The target is a bacterial MIP18 family-like domain-containing protein.

Target sequence: MKLREKIIQRLKEVIDPETLVDVVSMGLIKNLNVTEEGNVSLEFQPSSSVCPLALPLALDIENALKTLSEIRDLSVTIRDHQMAVELNRYLKKERE

Starting nanobody, numbered sequentially along the chain: QVQLVESGGGVVQTGDSLMLSCTVSGHTLNIFSMGWFRQTPRKQREFVAAIVIPIGAPIYGNSVKGRFTVSRDNAKNMVYLRMNSLKPEDTAVYFCAVATIYYPTGYHYNVEMYWGQGTQVTVSS

Backbone model:
């Protein structure tokens, strides 16, 4: 199975706790890019611009993908949220 | 479990200010957000304001931004809602809410929402 397909399958295991539907089926994963070297980037668009659960769900996405040993570098970015700047700063700091 | 008790609701006039308080008790470990929702009998529950605790910054619903302020007292496990420039459309039952995160295994987070019983705010013309 190609790395991109493994990523999509793993993300289907990440459930939005408000809807009980996985983040892929809800269309919350945008601009997924995967290189042959294992560099992965994606954007997470929460279901609303004021979703109070955006941070734990972004962390869940990151942790789910970190279990894939083929990923060398991972970048998850929150978009279209009232707190996107603050939340992305928090996510960048946690990657240290 | 987590228990929430709201206070401070009442009847006020258009243009008035009011402050709601919520005391949070019980198993308060792993709270990641604290805030407020409101509901009228014929509408879905509306997000009002919350604090995202790891960030320490507030989020506001569009209808209340600029008029309401959410804050908390971490030492007392309390969350507050200061409501200024109240309008009749702010009339609702206001619910205190907290969300908790538990990390039981692997990469799956367990998120639970806890709700107070609500406090009525009525804004008369």
């Amino acid at each position: 199975m190609k790395l991109r397909e493994k990523i999509i399958q793993r993300l289907k295991e990440v459930i939005d706790p408000e809807t009980l539907v996985d983040v892929v089926s809800m269309g919350l994963i945008k601009n997924l890019n995967v290189t042959e070297e294992g560099n992965v980037s994606l954007e997470f668009q929460p279901s609303s611009s004021v979703c109070p659960l955006a941070l734990p769900l972004a962390l869940d996405i990151e942790n789910a993908l970190k279990t894939l040993s083929e990923i060398r570098d991972l970048s998850v970015t929150i978009r279209d949220h009232q707190m996107a700047v603050e939340l992305n700063r928090y996510l960048k700091k946690e990657r240290e | 479990q987590v228990q929430l008790v709201e206070s401070g609701g009442g009847v006020v006039q258009t243009g008035d200010s009011l402050m709601l308080s919520c005391t949070v008790s019980g198993h308060t470990l792993n709270i990641f957000s604290m805030g407020w929702f409101r509901q009228t009998p014929r509408k879905q529950r509306e997000f009002v304001a919350a604090i995202v605790i790891p960030i320490g910054a507030p989020i506001y619903g569009n209808s209340v931004k600029g008029r309401f302020t959410v804050s908390r007292d971490n030492a007392k496990n309390m969350v507050y809602l200061r409501m200024n420039s109240l309008k009749p459309e702010d009339t609702a039952v206001y619910f205190c809410a907290v969300a908790t995160i538990y990390y039981p295994t692997g990469y799956h987070y367990n998120v639970e929402m806890y709700w107070g019983q609500g406090t009525q705010v009525t804004v008369s013309s």

All the structures and binding effects here come from computation rather than measurement.

## Variant 1: Y109P

Y109P is predicted to make little difference to affinity. In the binder's CDR3, Tyr109 rests against Leu59 and Asp60 on a target helix, and proline keeps only the Asp60 contact. Nearby, binder Met113 replaces Val111 against target Leu53. The aromatic ring seems dispensable here, and the starting design remains the current lead.

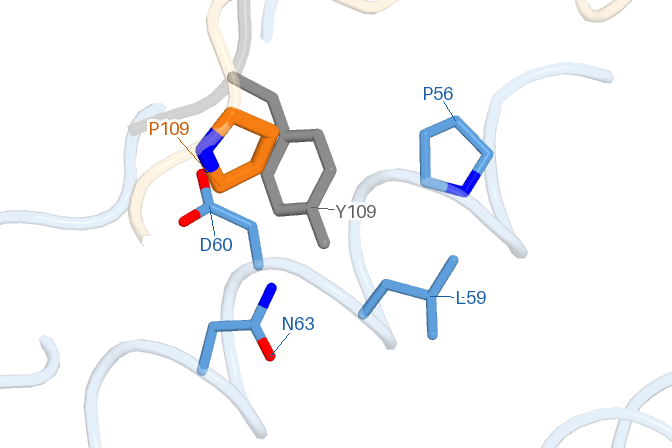
Y109P beside target Pro56, Leu59, Asp60 and Asn63, with the old side chain in gray, the new one in orange and target residues in blue. Throughout, dashed lines are the polar contacts of just the one model drawn; the discussion ignores those that don't recur across predictions.

## Variant 2: V52N and P54M

When V52N and P54M enter the current lead, predicted binding weakens. These CDR2 positions originally touch target Met83 and Tyr90, respectively, but the variant cannot be placed reliably. Asparagine brings a polar amide to a greasy contact, and methionine removes proline's constraint on the loop. Either could be responsible, and both are dropped.

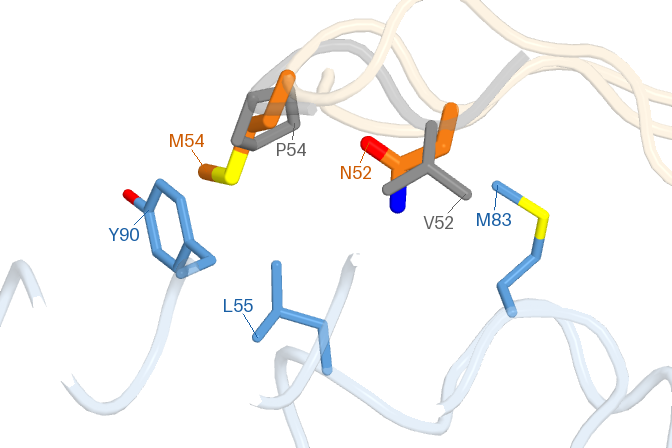
V52N and P54M with target Leu55, Met83 and Tyr90.

## Variant 3: P58T

According to the model, P58T probably leaves recognition of the target intact. Proline and threonine alike only graze target Gln82 and Met83, though binder Ile55 loses its contact with Met83. This CDR2 position appears peripheral, and the current lead stays as it is.

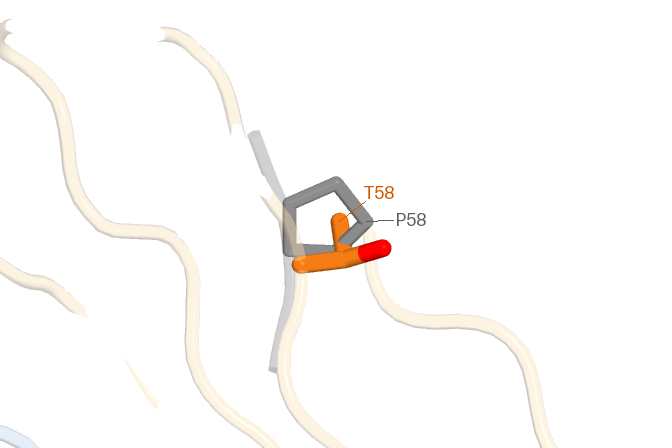
P58T, with no target residue close enough to be drawn.

## Variant 4: F32I

With F32I, predicted binding goes up sharply. Phe32 in CDR1 lies against target Leu53 and Pro56, whereas isoleucine meets Leu55 and Pro56. Binder Val52, Ile101 and Val111 also gain contacts with target Leu55, Leu59 and Pro56, respectively.

Some contacts go, including a backbone hydrogen bond from binder Tyr60 to target Gln82. Still, the smaller, branched side chain plausibly lets the binder's loops settle more snugly around this hydrophobic stretch of helix. This variant becomes the current lead.

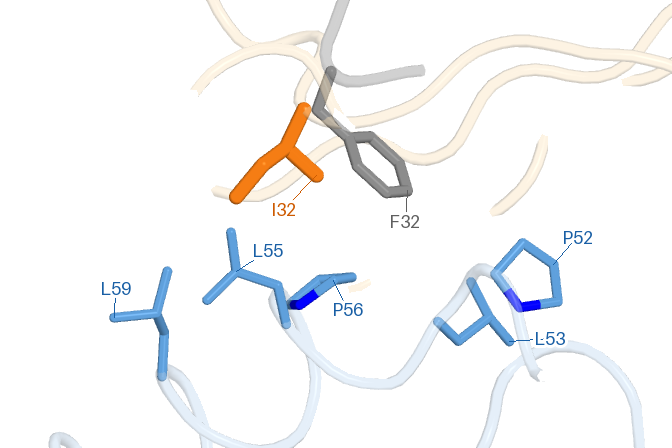
F32I among target Pro52, Leu53, Leu55, Pro56 and Leu59.

## Variant 5: S33Y and A50Y

Built into the current lead, S33Y and A50Y greatly loosen predicted binding. Ser33 in CDR1 and Ala50 in CDR2 are small residues that just brush target Pro52. With tyrosines in their place, no dependable binding arrangement emerges. Crowding against the target's loop is a reasonable guess, and neither edit is kept.

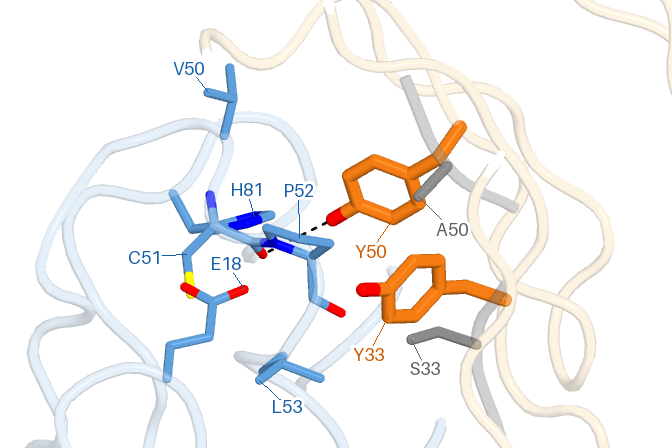
S33Y and A50Y near target Glu18, Val50, Cys51, Pro52, Leu53 and His81.

## Variant 6: V52I and V111T

V52I with V111T points to a large predicted gain in affinity. In CDR2, position 52 trades target Leu55 for Met83. In CDR3, threonine preserves valine's contacts with target Pro17 and Pro56 while hydrogen bonding to Asp60 through both backbone and side chain. Binder Tyr103 also gains a hydrogen bond to Asp60, and Asn110 gains one to the backbone of target Glu13.

Threonine has nearly valine's shape but carries a hydroxyl, which suits a spot between prolines and a carboxylate. The edits' separate contributions are unknown, and both go into the current lead.

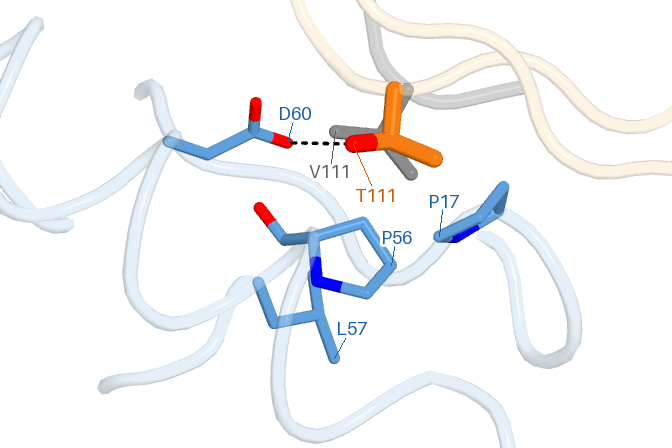
V111T with target Pro17, Pro56, Leu57 and Asp60.

## Variant 7: P54D and E112N

When P54D and E112N are introduced, modelled binding is much weaker. Pro54 in CDR2 sits against target Leu55 and Tyr90, while Glu112 in CDR3 only skims target Pro17. The variant's position on the target is uncertain. A charge at Pro54's hydrophobic contact is the more obvious suspect, though it is not tested alone. Both edits are discarded.

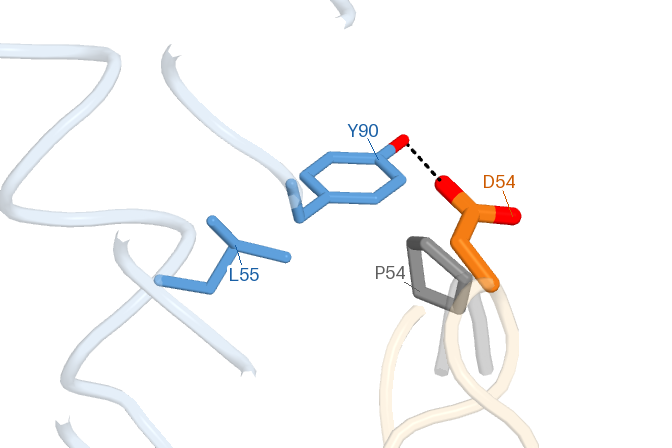
P54D beside target Leu55 and Tyr90.

## Variant 8: S33F and A99W

The model suggests that S33F and A99W severely impair recognition. In the current lead, Ser33 hydrogen bonds to the backbone of target Pro52, and Ala99 in CDR3 lightly touches target Leu53. The variant has no trustworthy placement. As with the earlier tyrosines, large rings may simply not fit against this target loop, and the edits are dropped.

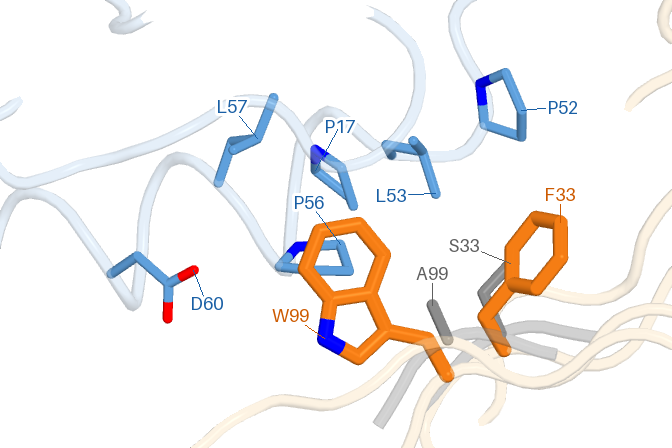
S33F and A99W near target Pro17, Pro52, Leu53, Pro56, Leu57 and Asp60.

## Variant 9: I55D

With I55D, predicted binding falls steeply. Ile55 in CDR2 nestles among target Met83, Glu86, Leu87 and Tyr90. Aspartate makes no lasting contact, and the binder shifts, losing other interactions such as Pro54's with target Leu55. Burying a carboxylate in this largely hydrophobic patch, next to a glutamate, is probably costly. Ile55 stays.

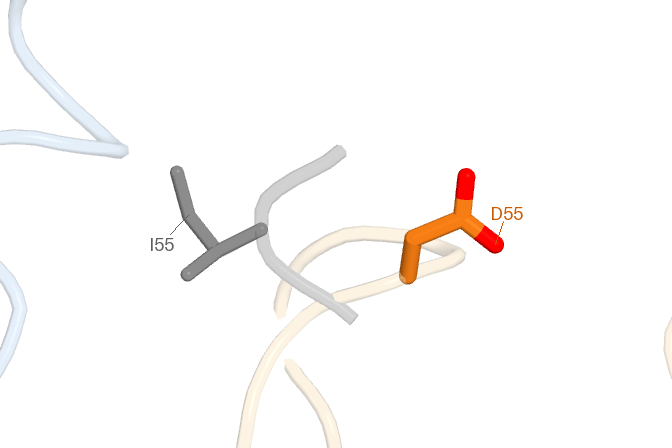
I55D with the old binder laid onto the new pose and no target residue close enough to be drawn.

## Variant 10: I59F

Placed in the current lead, I59F loosens predicted binding. Ile59 in CDR2 touches target Val50 and Met83, and phenylalanine adds Pro52 and His81. Binder Arg45 even gains a salt bridge to target Glu18. However, binder Ile55 loses target Met83, and Tyr103 loses its hydrogen bond to target Asp60. The ring may gain its contacts at the expense of the fit elsewhere, and isoleucine is retained.

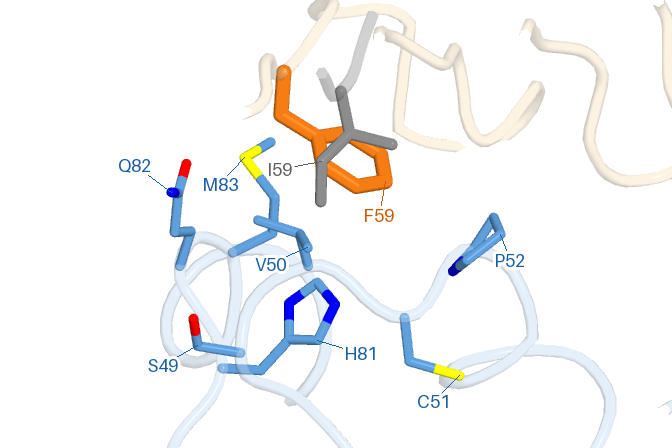
I59F with target Val50, Pro52, His81, Gln82 and Met83.

## Variant 11: N110S and M113S

N110S with M113S signals a large predicted loss of affinity. In CDR3, Asn110 hydrogen bonds to the backbone of target Glu13 and Ile15, while Met113 covers target Pro17, Glu18 and Leu53. Neither serine holds a steady contact, and binder Ile32 also loses target Leu55. Serine is presumably too short for one or both jobs, so the current lead is unchanged.

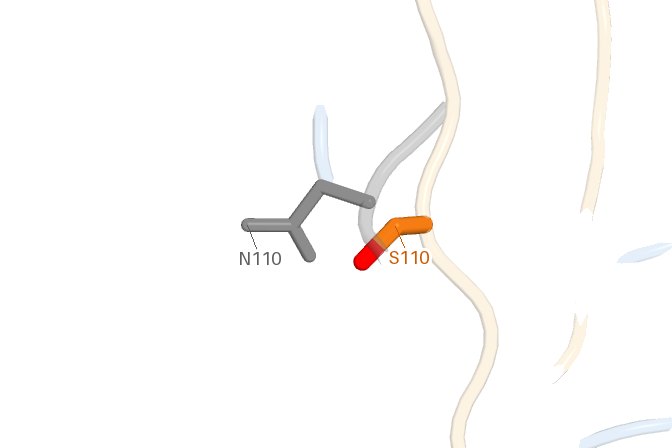
N110S with the old binder laid onto the new pose and no target residue near enough to show.

## Variant 12: I55T and A57L

When I55T and A57L are combined, predicted binding is far weaker, and the model cannot settle on a placement. Threonine offers less hydrophobic surface than Ile55 to the target patch around Leu87 and Tyr90. Leucine adds bulk where CDR2's Ala57 only brushes target Met83. The first explanation echoes I55D, but either edit could contribute, and neither is kept.

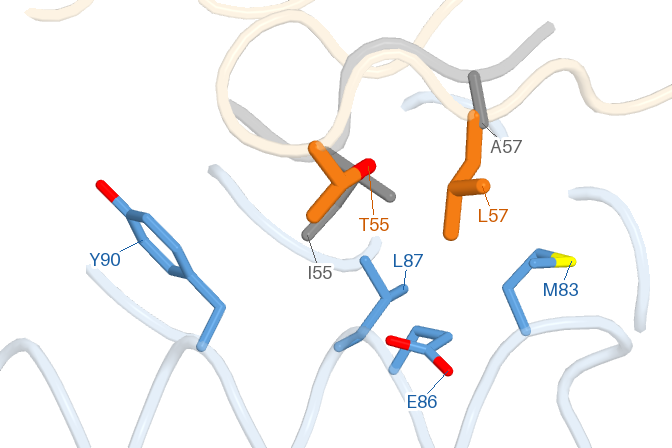
I55T and A57L beside target Met83, Glu86, Leu87 and Tyr90.

## Variant 13: I55N

According to the model, I55N strongly impairs recognition. Like aspartate, asparagine fails to hold isoleucine's contacts with target Met83, Glu86, Leu87 and Tyr90. Binder Ile52 picks up Leu87, apparently without making up the loss. Since asparagine is neutral, charge alone cannot explain both results, and the position seems to need hydrophobic bulk. The current lead keeps Ile55.

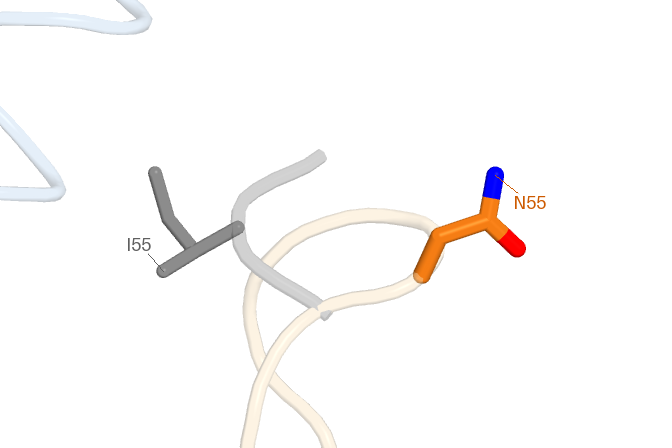
I55N with the old binder laid onto the new pose and no target residue within drawing range.

## Variant 14: S33D and P54L

With S33D and P54L, predicted binding drops a long way. Aspartate gives up Ser33's hydrogen bond to the backbone of target Pro52 and only grazes Pro52, Leu53 and Pro56. Leucine keeps Pro54's contacts with target Leu55 and Tyr90. A charge in nonpolar surroundings could explain the loss, but so could removing proline's rigidity from CDR2. Both edits are set aside.

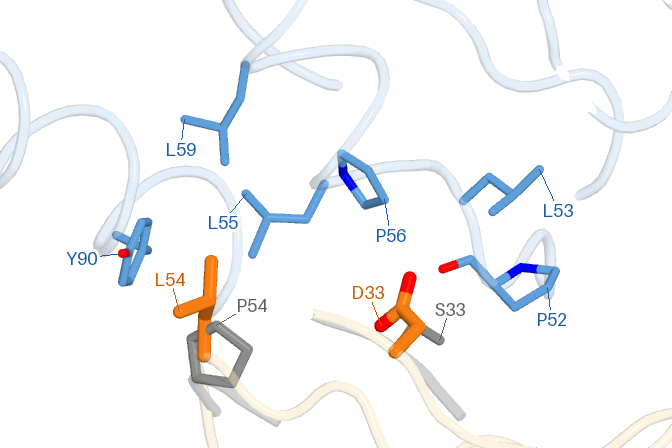
S33D and P54L with target Pro52, Leu53, Leu55, Pro56 and Tyr90.

## Variant 15: S33V and H108Y

Added to the current lead, S33V and H108Y tighten predicted binding. Valine exchanges Ser33's hydrogen bond for a nonpolar contact with target Pro56, suggesting that the bond is expendable when a compact hydrophobic group takes its place. In CDR3, tyrosine keeps His108's contacts with target Asp60, Asn63 and Ala64 and also reaches Val14. Either improvement in fit could account for the gain, and this variant becomes the current lead.

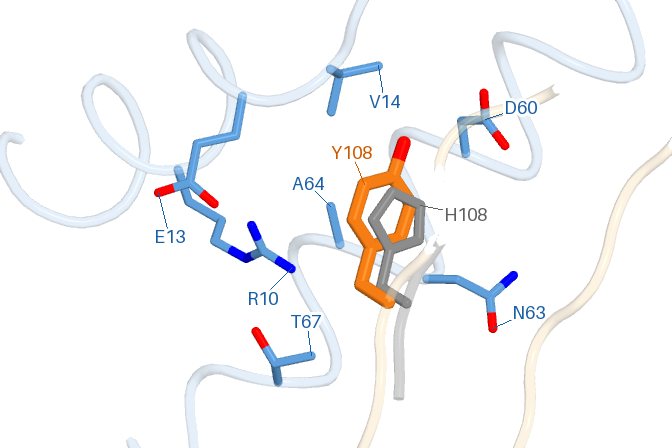
H108Y among target Glu13, Val14, Asp60, Asn63 and Ala64.

## Variant 16: N110D

N110D points to a predicted loss of affinity. Asn110's hydrogen bonds to the backbone of target Glu13 and Ile15 disappear, and aspartate merely skims target Asp60. The side chains are similar in shape, but only asparagine can donate hydrogen bonds to backbone carbonyls. That difference, along with a negative charge in an acidic neighborhood, probably explains the result. Asn110 stays.

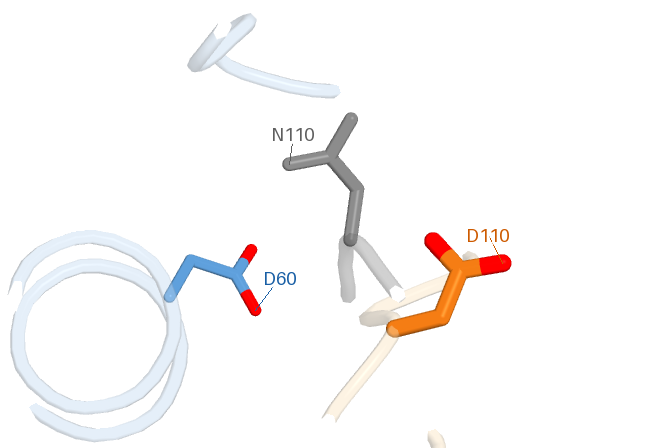
N110D and target Asp60, with the old binder laid onto the new pose.

## Variant 17: Y103P

When Y103P is introduced, predicted binding is essentially unchanged. Tyr103 in CDR3 lies along target Leu59, Asp60 and Asn63 and hydrogen bonds to Asp60. Proline makes no stable contact, and binder Tyr108 loses target Val14 and Asp60 as well. The contacts do not explain why so much can go at so little cost. The current lead keeps Tyr103.

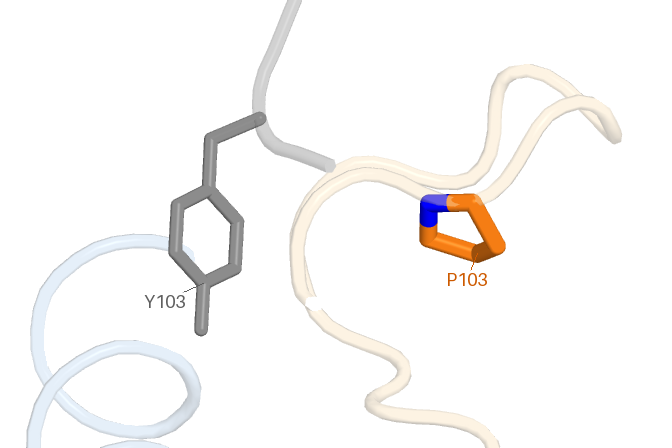
Y103P with the old binder laid onto the new pose and no target residue close enough to appear.

## Variant 18: A57G and Y108F

The model indicates that A57G and Y108F probably leave recognition intact. Glycine, like Ala57, only brushes target Met83. Phenylalanine retains Tyr108's contacts with target Val14, Asp60, Asn63 and Ala64, suggesting that the ring matters more than the hydroxyl. With no clear gain, neither edit is carried forward.

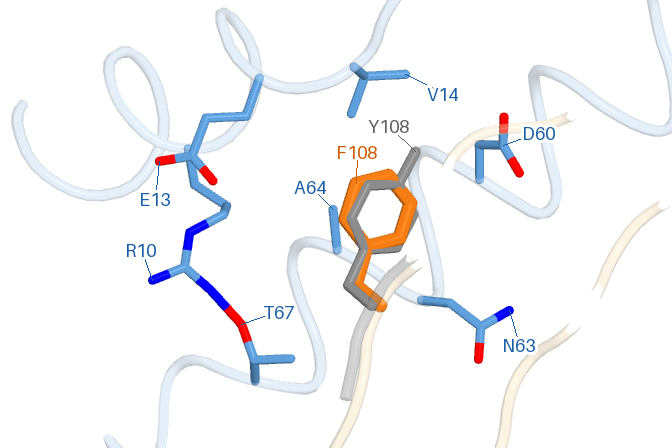
Y108F among target Glu13, Val14, Asp60, Asn63 and Ala64.

## Variant 19: Y103E and T111Q

With Y103E and T111Q, predicted binding goes down. Glutamate holds none of Tyr103's contacts. Glutamine keeps position 111's backbone hydrogen bond to target Asp60, but loses threonine's side-chain bond and its contact with target Pro17. Since Y103P is tolerated, losing the tyrosine is unlikely to be the whole story. Repulsion from Asp60 or a poorer fit at 111 could be responsible, and both edits are dropped.

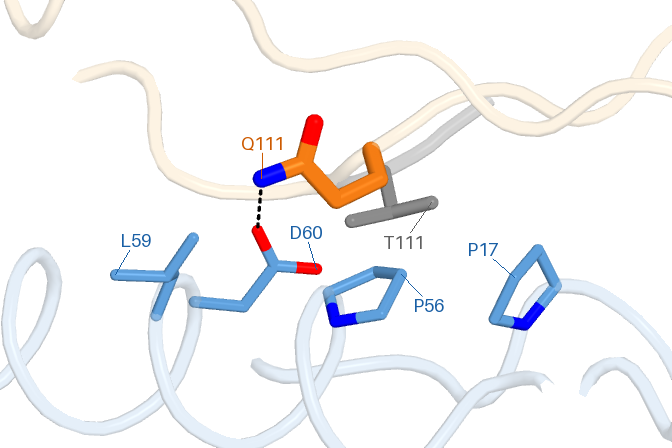
T111Q with target Pro17, Pro56, Leu59 and Asp60.

## What this target wants

The best design overall is variant 15, which carries F32I, S33V, V52I, H108Y and V111T. It is predicted to bind far better than the starting nanobody, with a confidently modelled interface.

Final sequence: QVQLVESGGGVVQTGDSLMLSCTVSGHTLNIIVMGWFRQTPRKQREFVAAIIIPIGAPIYGNSVKGRFTVSRDNAKNMVYLRMNSLKPEDTAVYFCAVATIYYPTGYYYNTEMYWGQGTQVTVSS

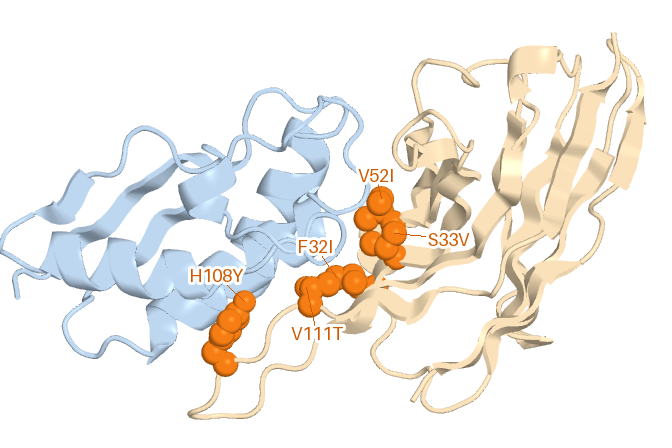
The final complex, with the target in pale blue, the binder in pale orange and side chains that differ from the start as orange spheres.

The predictions favor compact hydrophobic side chains in CDR1 and CDR2. Binder Ile32, Val33, Ile52 and Pro54 gather around target Pro52, Leu55 and Pro56. Binder Ile55 fills the target patch formed by Met83, Leu87 and Tyr90, while Ile59 suits the neighboring loops better than phenylalanine does. Of these, Ile32 and Ile55 have the strongest support from single edits.

In CDR3, the predictions favor well-placed, neutral hydrogen bond donors: Asn110 for the backbone of target Glu13 and Ile15, and Thr111 for target Asp60. An aromatic ring at binder position 108 covers target Val14 and the adjacent helix, and Met113 covers target Pro17 and Leu53. Binder positions 58, 103 and 109 appear more forgiving.

The predictions argue against polar residues at binder position 55 and aspartate at 110. Less directly, because the edits come in pairs, they disfavor replacing Pro54, putting a negative charge at 33, or crowding positions 33, 50 and 99 with large rings.